A nanobody against the RuvC-like resolvase of Microbacterium

The target is a RuvC-like resolvase from Microbacterium, and the sequence shown may be one domain of it.

Target, numbered sequentially: MTILLSLDPGGTTGYSVWHYGVVTPLNLIEHGQIPGGLDGFVSWARGFQTRQHIDEIVAEDFVDDGRTVSPDVTPLLIKGAVIDRWSDSDVQITWQLNTYKAHADDILLKRVGFWFVGQEHARDSARHAIAYLKVRDHRPTMKRIWPPKPRTRTAAA

Starting nanobody, the first template, also numbered sequentially: QVQLQESGGGLVQAGGSLRLSCTASGRLFDDYAMGWFRQAPGKDREFVAAISESGDKTDNAGSVKGRFTISRDNAKNTVYLQMNSLKPEDTAVYYCAALDLLLPGLLTAWSYWGQGTQVTVSS

A model of the two together, with the target as the first chain:
Amino acid sequence: MTILLSLDPGGTTGYSVWHYGVVTPLNLIEHGQIPGGLDGFVSWARGFQTRQHIDEIVAEDFVDDGRTVSPDVTPLLIKGAVIDRWSDSDVQITWQLNTYKAHADDILLKRVGFWFVGQEHARDSARHAIAYLKVRDHRPTMKRIWPPKPRTRTAAA
Amino acid sequence: QVQLQESGGGLVQAGGSLRLSCTASGRLFDDYAMGWFRQAPGKDREFVAAISESGDKTDNAGSVKGRFTISRDNAKNTVYLQMNSLKPEDTAVYYCAALDLLLPGLLTAWSYWGQGTQVTVSS
Repeated sequence: MTILLSLDPGGTTGYSVWHYGVVTPLNLIEHGQIPGGLDGFVSWARGFQTRQHIDEIVAEDFVDDGRTVSPDVTPLLIKGAVIDRWSDSDVQITWQLNTYKAHADDILLKRVGFWFVGQEHARDSARHAIAYLKVRDHRPTMKRIWPPKPRTRTAAA
Repeated sequence: QVQLQESGGGLVQAGGSLRLSCTASGRLFDDYAMGWFRQAPGKDREFVAAISESGDKTDNAGSVKGRFTISRDNAKNTVYLQMNSLKPEDTAVYYCAALDLLLPGLLTAWSYWGQGTQVTVSS
């Protein structure tokens, strides 16, 4: 059994916590949004770490998109806080490009029940969790999210 | 549809053992992976263990690994949770659940649930 924390870092950080295993597909434990940028994240993470064991983190990586203006570096600061808190533990940390969210669009999230109303950033963390398991070909999750077409007769109701 | 009924809960001292059973009624029990969840007062329901349809693969929550063993007897339409070395923090209502990967639109793939059985571990 694996406990996965997924993060969408920002001025408001989206998060979702999942379990999965050799039998168990990706299953939601909790979701939410963390206001207050770096300070909000650090305060939340201190409390979270005392109440929730995790084995893995997947998070959106910070990428300079080639613009010369001062981008919002809050996600980069949060990346540093994640590394500081978990890098010397058994927790496996994986960073994903923002383009990974294309694996799980709005139609998919609504279909599988991960459309968190009013929580855009929590939804984006769910997209990263789904993409993370898709890239790893996690069979129970693939069957749940992208079920094979059932073998049916043409007259099946 | 599957209807699930748990039994075997009760009061036990810390360090003791208890075996939960969950009997399924309905068709095609063998088509479902089965699981156990628990909910302590004032806390969210949490995963405990799962077993594949044939019984050859299992998942365990880290907090119960090495202490709890899930098993199944498909001839009796029954799934078991053997709980050893019980601790006060194992006190909860324990729920049996069936996994149906083919039901779309659900927040969780665990589609069928029992009513729960109380386990109380005294110190």

Every structure and every verdict on binding below comes from computation; nothing here has been tested in the laboratory.

Problem: The first mutant is I51T/G105K. In the template, I51 in CDR2 lies just within reach of the target's V23. G105 in CDR3 has no side chain to offer, but its backbone is paired by hydrogen bonding with the backbone of the target's R111. What happens when a smaller polar residue and a long, positive one take these places?

Solution: The mutant is predicted to be deleterious, a plain loss, so the template stays as it was. T51 keeps the same slight contact with V23. K105 loses the backbone pairing and only grazes R111. Elsewhere, the binder's F47 gains contact with T24 and the backbone of A109 gains a hydrogen bond to R144, while T108 loses its hydrogen bond to N27. A lysine next to an arginine probably meets charge repulsion, but the two edits came together, so the loss cannot be pinned on either.

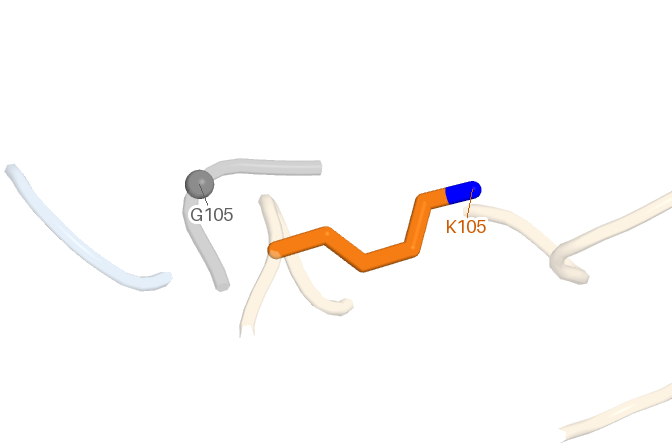
Close-up of G105K, with the old side chain in gray, the new one in orange and target residues in blue, the old binder laid onto the new pose; no target residue is close enough to be drawn. Each close-up shows one of several predicted models, with close polar atoms joined by dashes; the text counts only contacts that most of the models share.

Problem: L102R changes a CDR3 leucine that has no lasting contact with the target in the template. Does it matter if a greasy residue here becomes a charged one?

Solution: Hardly at all. The edit is predicted to be neutral, and the template is kept. R102 finds no lasting partner on the target either, which fits the flat result. Nearby, L99 gains contact with the target's R144, and L107 gains contact with L26 and a backbone pairing with V112, while T108 loses its hydrogen bond to N27.

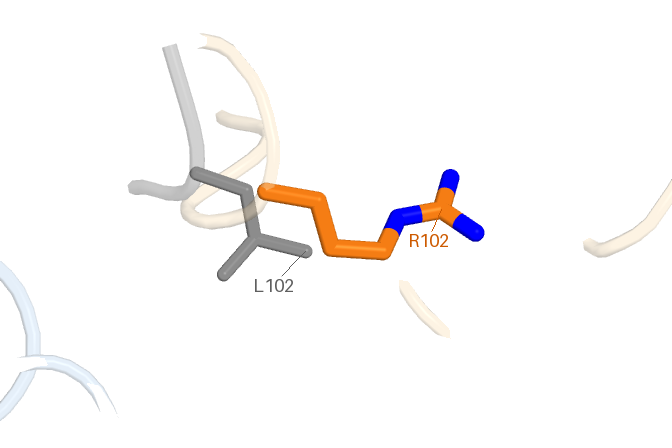
Close-up of L102R; no target residue is close enough to be drawn.

Problem: In CDR1, A33 comes only slightly near the target's V23. The mutant is A33W, which puts the largest aromatic side chain in place of one of the smallest. Does the added hydrophobic surface help?

Solution: A large predicted loss follows, and the template is unchanged. The model does not settle on a reliable placement for this mutant, so no new contacts can be read from it. Tryptophan's bulk is probably too much for the space beside V23.

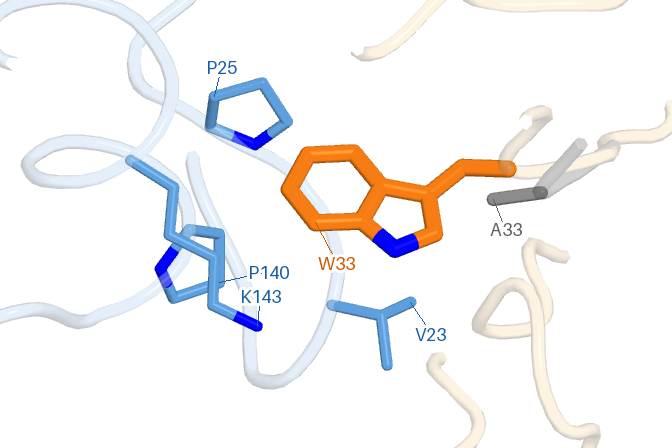
Close-up of A33W, with the target's V23, P25, P140 and K143 drawn.

Problem: D59N/L99I makes two modest-looking edits. D59 in CDR2 is the template's busiest residue: it rests against the target's G21, V22 and V23, and its side chain hydrogen-bonds to the backbone of V22, V23 and T24 and to T24 itself. L99 in CDR3 sits against P25. The first edit removes a negative charge and the second only reshapes a hydrophobic side chain. Are they tolerated?

Solution: No; the pair is predicted to be strongly deleterious, and the template stands. Again the model gives no dependable pose, so the fate of the old contacts is unknown. Asparagine can still hydrogen-bond but lacks aspartate's charge, which may matter at so well-connected a position. Since L99I was changed at the same time, the blame cannot be divided.

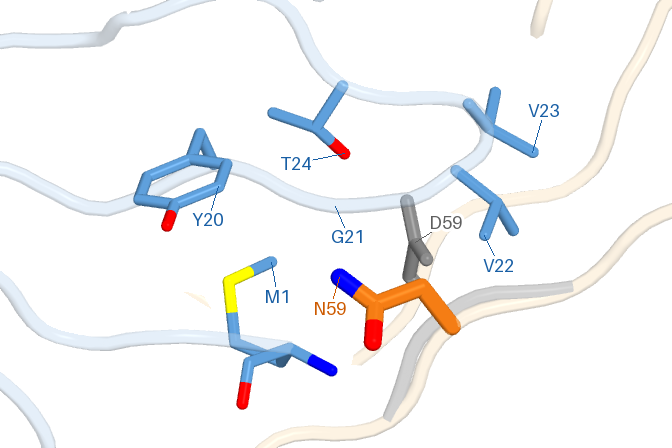
Close-up of D59N, the variant laid onto the earlier design's pose, with the target's M1, Y20, G21, V22, V23 and T24 drawn.

Problem: A50 in CDR2 lies against the target's V23. The mutant A50Q makes this side chain longer and polar. What does the interface do with it?

Solution: The edit brings a large predicted loss and is not carried forward. No trustworthy pose comes out of the modelling, so the contacts cannot show why. A likely reason is that a bulky polar group suits the hydrophobic V23 less well than a small alanine does.

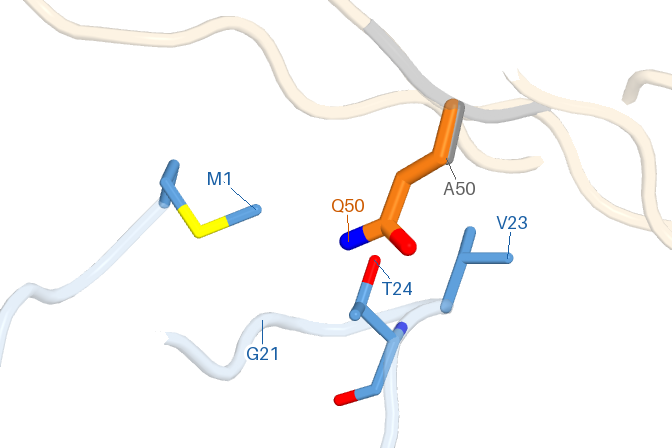
Close-up of A50Q, the variant laid onto the earlier design's pose, with the target's M1, G21, V23 and T24 drawn.

Problem: A109, late in CDR3, touches the target's R144. The mutant A109R sets a positive residue near another positive one. Is it repelled?

Solution: The edit is predicted to be beneficial, a plain gain, and the template now carries R109. The backbone of R109 hydrogen-bonds to R144, and no contact is listed for the new side chain. Around it, F47 gains T24, L99 gains R144 and L106 gains V112, while L101 loses P25 and T108 loses its hydrogen bond to N27. The new backbone bond may contribute, but the contacts do not show what the arginine side chain itself adds.

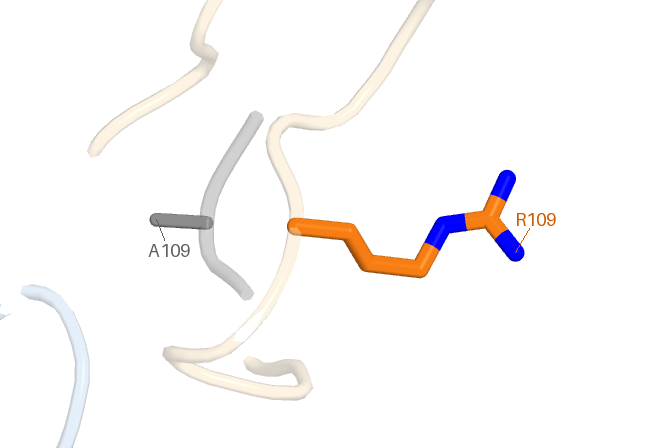
Close-up of A109R, the old binder laid onto the new pose; no target residue is close enough to be drawn.

Problem: D100 in CDR3 makes only light contact with the target's R144. D100S keeps a small polar side chain but gives up the negative charge. How much rides on so faint a contact?

Solution: A great deal, by the prediction: the loss is large, and the template keeps D100. S100 has no lasting contact with the target. K57 gains V22, but F47 loses T24, L101 loses P140 and L102 loses P148. The aspartate's negative charge probably suits the neighborhood of the positive R144, even without a close contact.

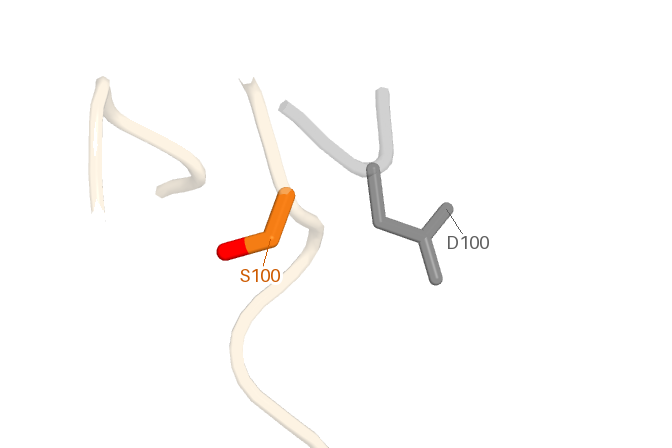
Close-up of D100S; no target residue is close enough to be drawn.

Problem: Position 33 comes up again with A33I. The template's A33 still only brushes the target's V23, and isoleucine is hydrophobic and branched, larger than alanine but smaller than tryptophan. Does this size fit?

Solution: It does, with a plain predicted gain, and I33 joins R109 in the template. I33 now sits firmly against V23, a sensible match of two hydrophobic side chains. Other contacts move as well: D31 forms a salt bridge with the target's R151, D100 reaches R151 and L101 reaches P25, while A50 loses V23, L102 loses P148 and R109 loses its backbone hydrogen bond to R144.

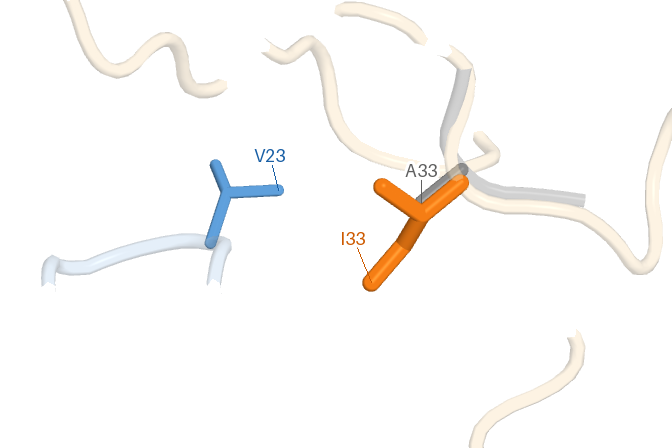
Close-up of A33I, with the target's V23 drawn.

Problem: The mutant L102R/S111D edits both ends of CDR3. In the present template L102 is engaged, lying on the target's R151 and pairing with its backbone. S111 has no lasting contact. What comes of adding one positive and one negative residue?

Solution: The pair is predicted to be beneficial, a plain gain, and both edits enter the template. R102 gives up the old pairing and has only slight contact with P147 and R151, whereas D111 forms a salt bridge with R144. K57 gains V22, P104 gains P147 and G105 gains a backbone pairing with R144. In exchange, D31 loses its salt bridge with R151, D100 loses R151 and the backbone of L103 loses its hydrogen bond to R144. The attraction between D111 and R144 is the likeliest help, especially as L102R alone was neutral in the starting nanobody, but the two edits were not separated in this template.

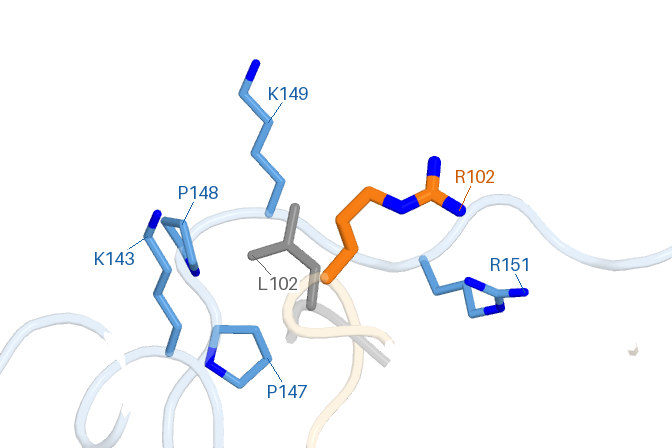
Close-up of L102R, with the target's K143, P147, P148, K149 and R151 drawn.

Problem: G105 now pairs through its backbone with the target's R144. The mutant G105R places a long, positive side chain there. Can the loop absorb it?

Solution: The prediction is a large loss, and G105 remains in the template. R105 loses the backbone pairing and makes only faint contact with R111, V112 and R144. The backbone of D100 gains a hydrogen bond to R144, and L107 gains F114 and R144 but loses L26 and its backbone pairing with L28; S52 loses V23. Putting a positive residue among the target's arginines is a probable cause.

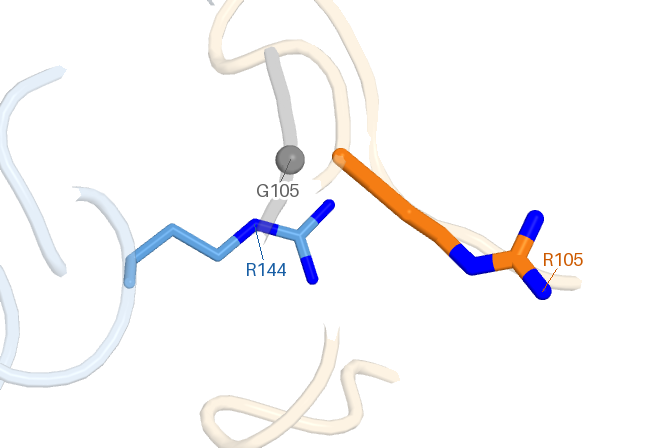
Close-up of G105R, with the target's R144 drawn.

Problem: L99 in CDR3 lies against the target's P25 and R144. The mutant L99R swaps this hydrophobic side chain for a charged one. Is the contact surface enough to hold it?

Solution: L99R is predicted to be strongly deleterious, so the template keeps its leucine. R99 still rests on P25, but its positive charge now lies close to that of R144, and this repulsion is the likely problem. E53 gains a salt bridge with K143, R102 gains contact with K143 and the backbone of L103 gains a hydrogen bond to R144. Those gains do not rescue the mutant, which also loses F47's contact with T24, S52's with V23 and K57's with V22.

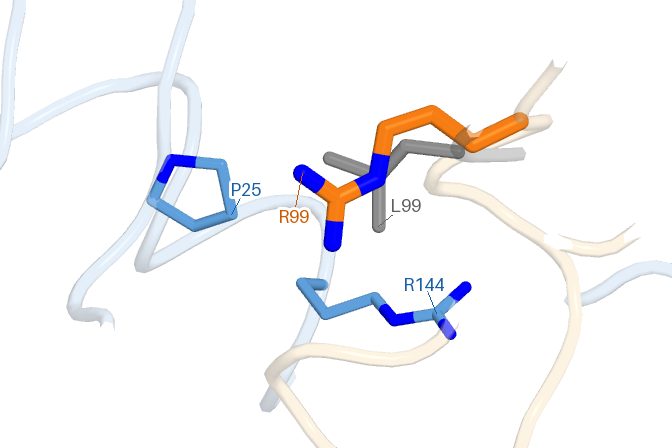
Close-up of L99R, with the target's P25 and R144 drawn.

Problem: R109 is one of the template's own edits, and its backbone hydrogen-bonds to the target's R144. What if it becomes isoleucine, in the mutant R109I?

Solution: A plain predicted loss results, and R109 stays. I109 only skims R144, without the hydrogen bond. The backbone of D100 gains a bond to R144, and L107 gains P25 and F114 but loses L26 and its backbone pairing with L28; S52 loses V23. Losing the bond at 109 may explain part of this, though the contacts give no clear account of why arginine is preferred.

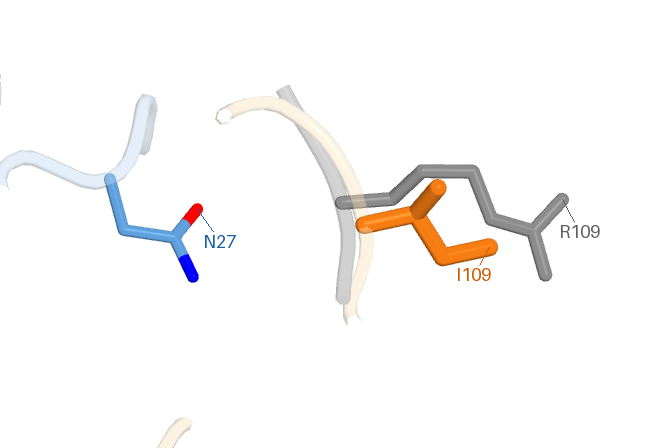
Close-up of R109I, with the target's N27 drawn.

Problem: P104 in CDR3 sits on the target's P147. The mutant P104A trims the ring away. Is the proline needed?

Solution: Apparently not: the edit is predicted to be neutral, and the template is left alone. A104 still rests on P147 and no other contact changes, so a small nonpolar residue seems to do the same job here.

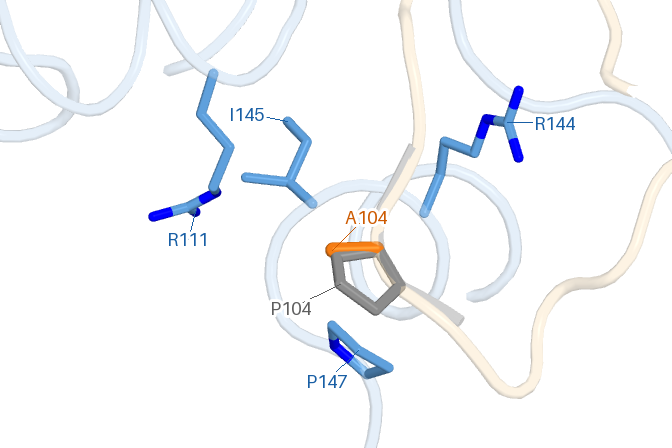
Close-up of P104A, with the target's R111, R144, I145 and P147 drawn.

Problem: W110, near the end of CDR3, lies against the target's T24. W110L keeps the residue hydrophobic but removes its aromatic rings and much of its size. Is leucine enough?

Solution: The mutant suffers a large predicted loss, and W110 is retained. L110 has no lasting contact with the target, probably because it is smaller. The backbone of D100 gains a hydrogen bond to R144 and L107 gains P25, but G105 loses its backbone pairing with R144, and L107 loses both its pairing with L28 and its contact with I130.

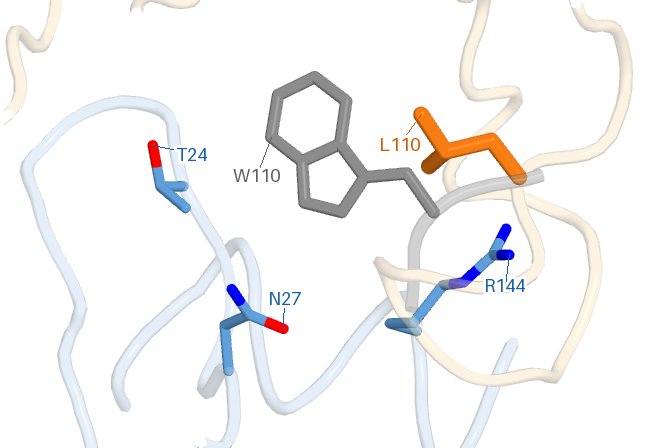
Close-up of W110L, with the target's T24, N27 and R144 drawn.

Problem: D59V/P104Y revisits two positions. D59 still rests on the target's G21, V22 and V23 and hydrogen-bonds to T24 and to the backbone of V22, V23 and T24. P104 still touches P147. One edit removes a charge; the other adds a large aromatic side chain. Do they balance?

Solution: They do not; the pair is predicted to be strongly deleterious, and the template is unchanged. V59 touches M1 and V23 but has none of the old hydrogen bonds, as expected of a nonpolar side chain. Y104 makes more contacts than proline did, reaching R111, P147 and P150 and pairing through its backbone with R151. E53 also gains a salt bridge with K143, the backbone of D100 a hydrogen bond to R144, and R102 a backbone pairing with R151, while F47 loses H19 and T24 and L99 loses R144. The lost hydrogen bonds at 59 are a likely cause, but Y104 was not tested alone.

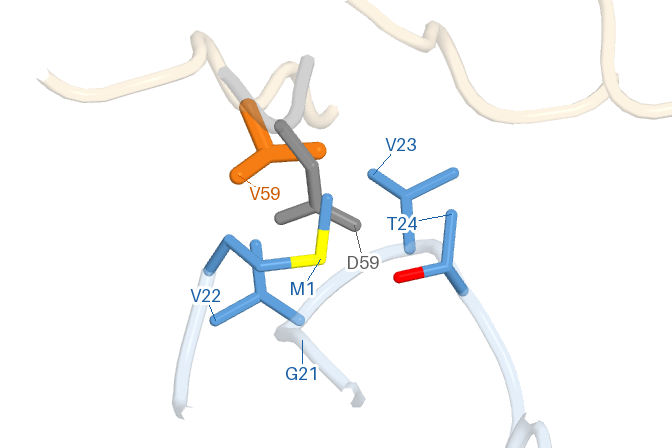
Close-up of D59V, with the target's M1, G21, V22, V23 and T24 drawn.

The best design overall is therefore the template carrying A33I, L102R, A109R and S111D. It is predicted to bind far better than the starting nanobody, with a confidently modelled interface.

Final design: QVQLQESGGGLVQAGGSLRLSCTASGRLFDDYIMGWFRQAPGKDREFVAAISESGDKTDNAGSVKGRFTISRDNAKNTVYLQMNSLKPEDTAVYYCAALDLRLPGLLTRWDYWGQGTQVTVSS

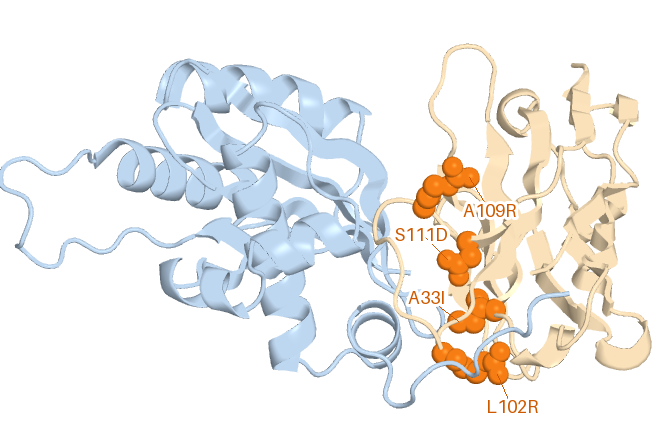
The whole final complex, with the target in pale blue, the binder in pale orange and the side chains that differ from the start as orange spheres.

What does this target want from a binder? On the stretch from G21 to P25, the predictions favor a medium-sized hydrophobic residue at binder position 33, where isoleucine suits V23 and tryptophan does not. They favor a small residue at 50, where glutamine fared badly, and aspartate at 59, with its many hydrogen bonds. Both replacements at 59 failed, though each had a companion edit. W110 covers T24, and leucine does not replace it.

Around the target's R144, the predictions favor negative charge or a close backbone approach. D100 is worth keeping, and D111 offers a salt bridge, though it arrived together with L102R. Glycine is preferred at 105: arginine failed there alone, and lysine failed alongside I51T. Leucine is preferred at 99, where arginine did badly; isoleucine was tried only with D59N, so its own effect is open. Extra positive charge near R144 is generally a risk, yet R109 is favored over both alanine and isoleucine, for reasons the contacts leave unclear.

Other places are more forgiving. Position 102 accepts arginine, and 104 accepts alanine as readily as proline, while tyrosine there remains unresolved. F47 and L107 also make many of the final modelled contacts, with L107 lying among W18, L26, V112, I130 and I145 of the target; neither was varied, so keeping them hydrophobic is a reasonable expectation rather than a tested lesson.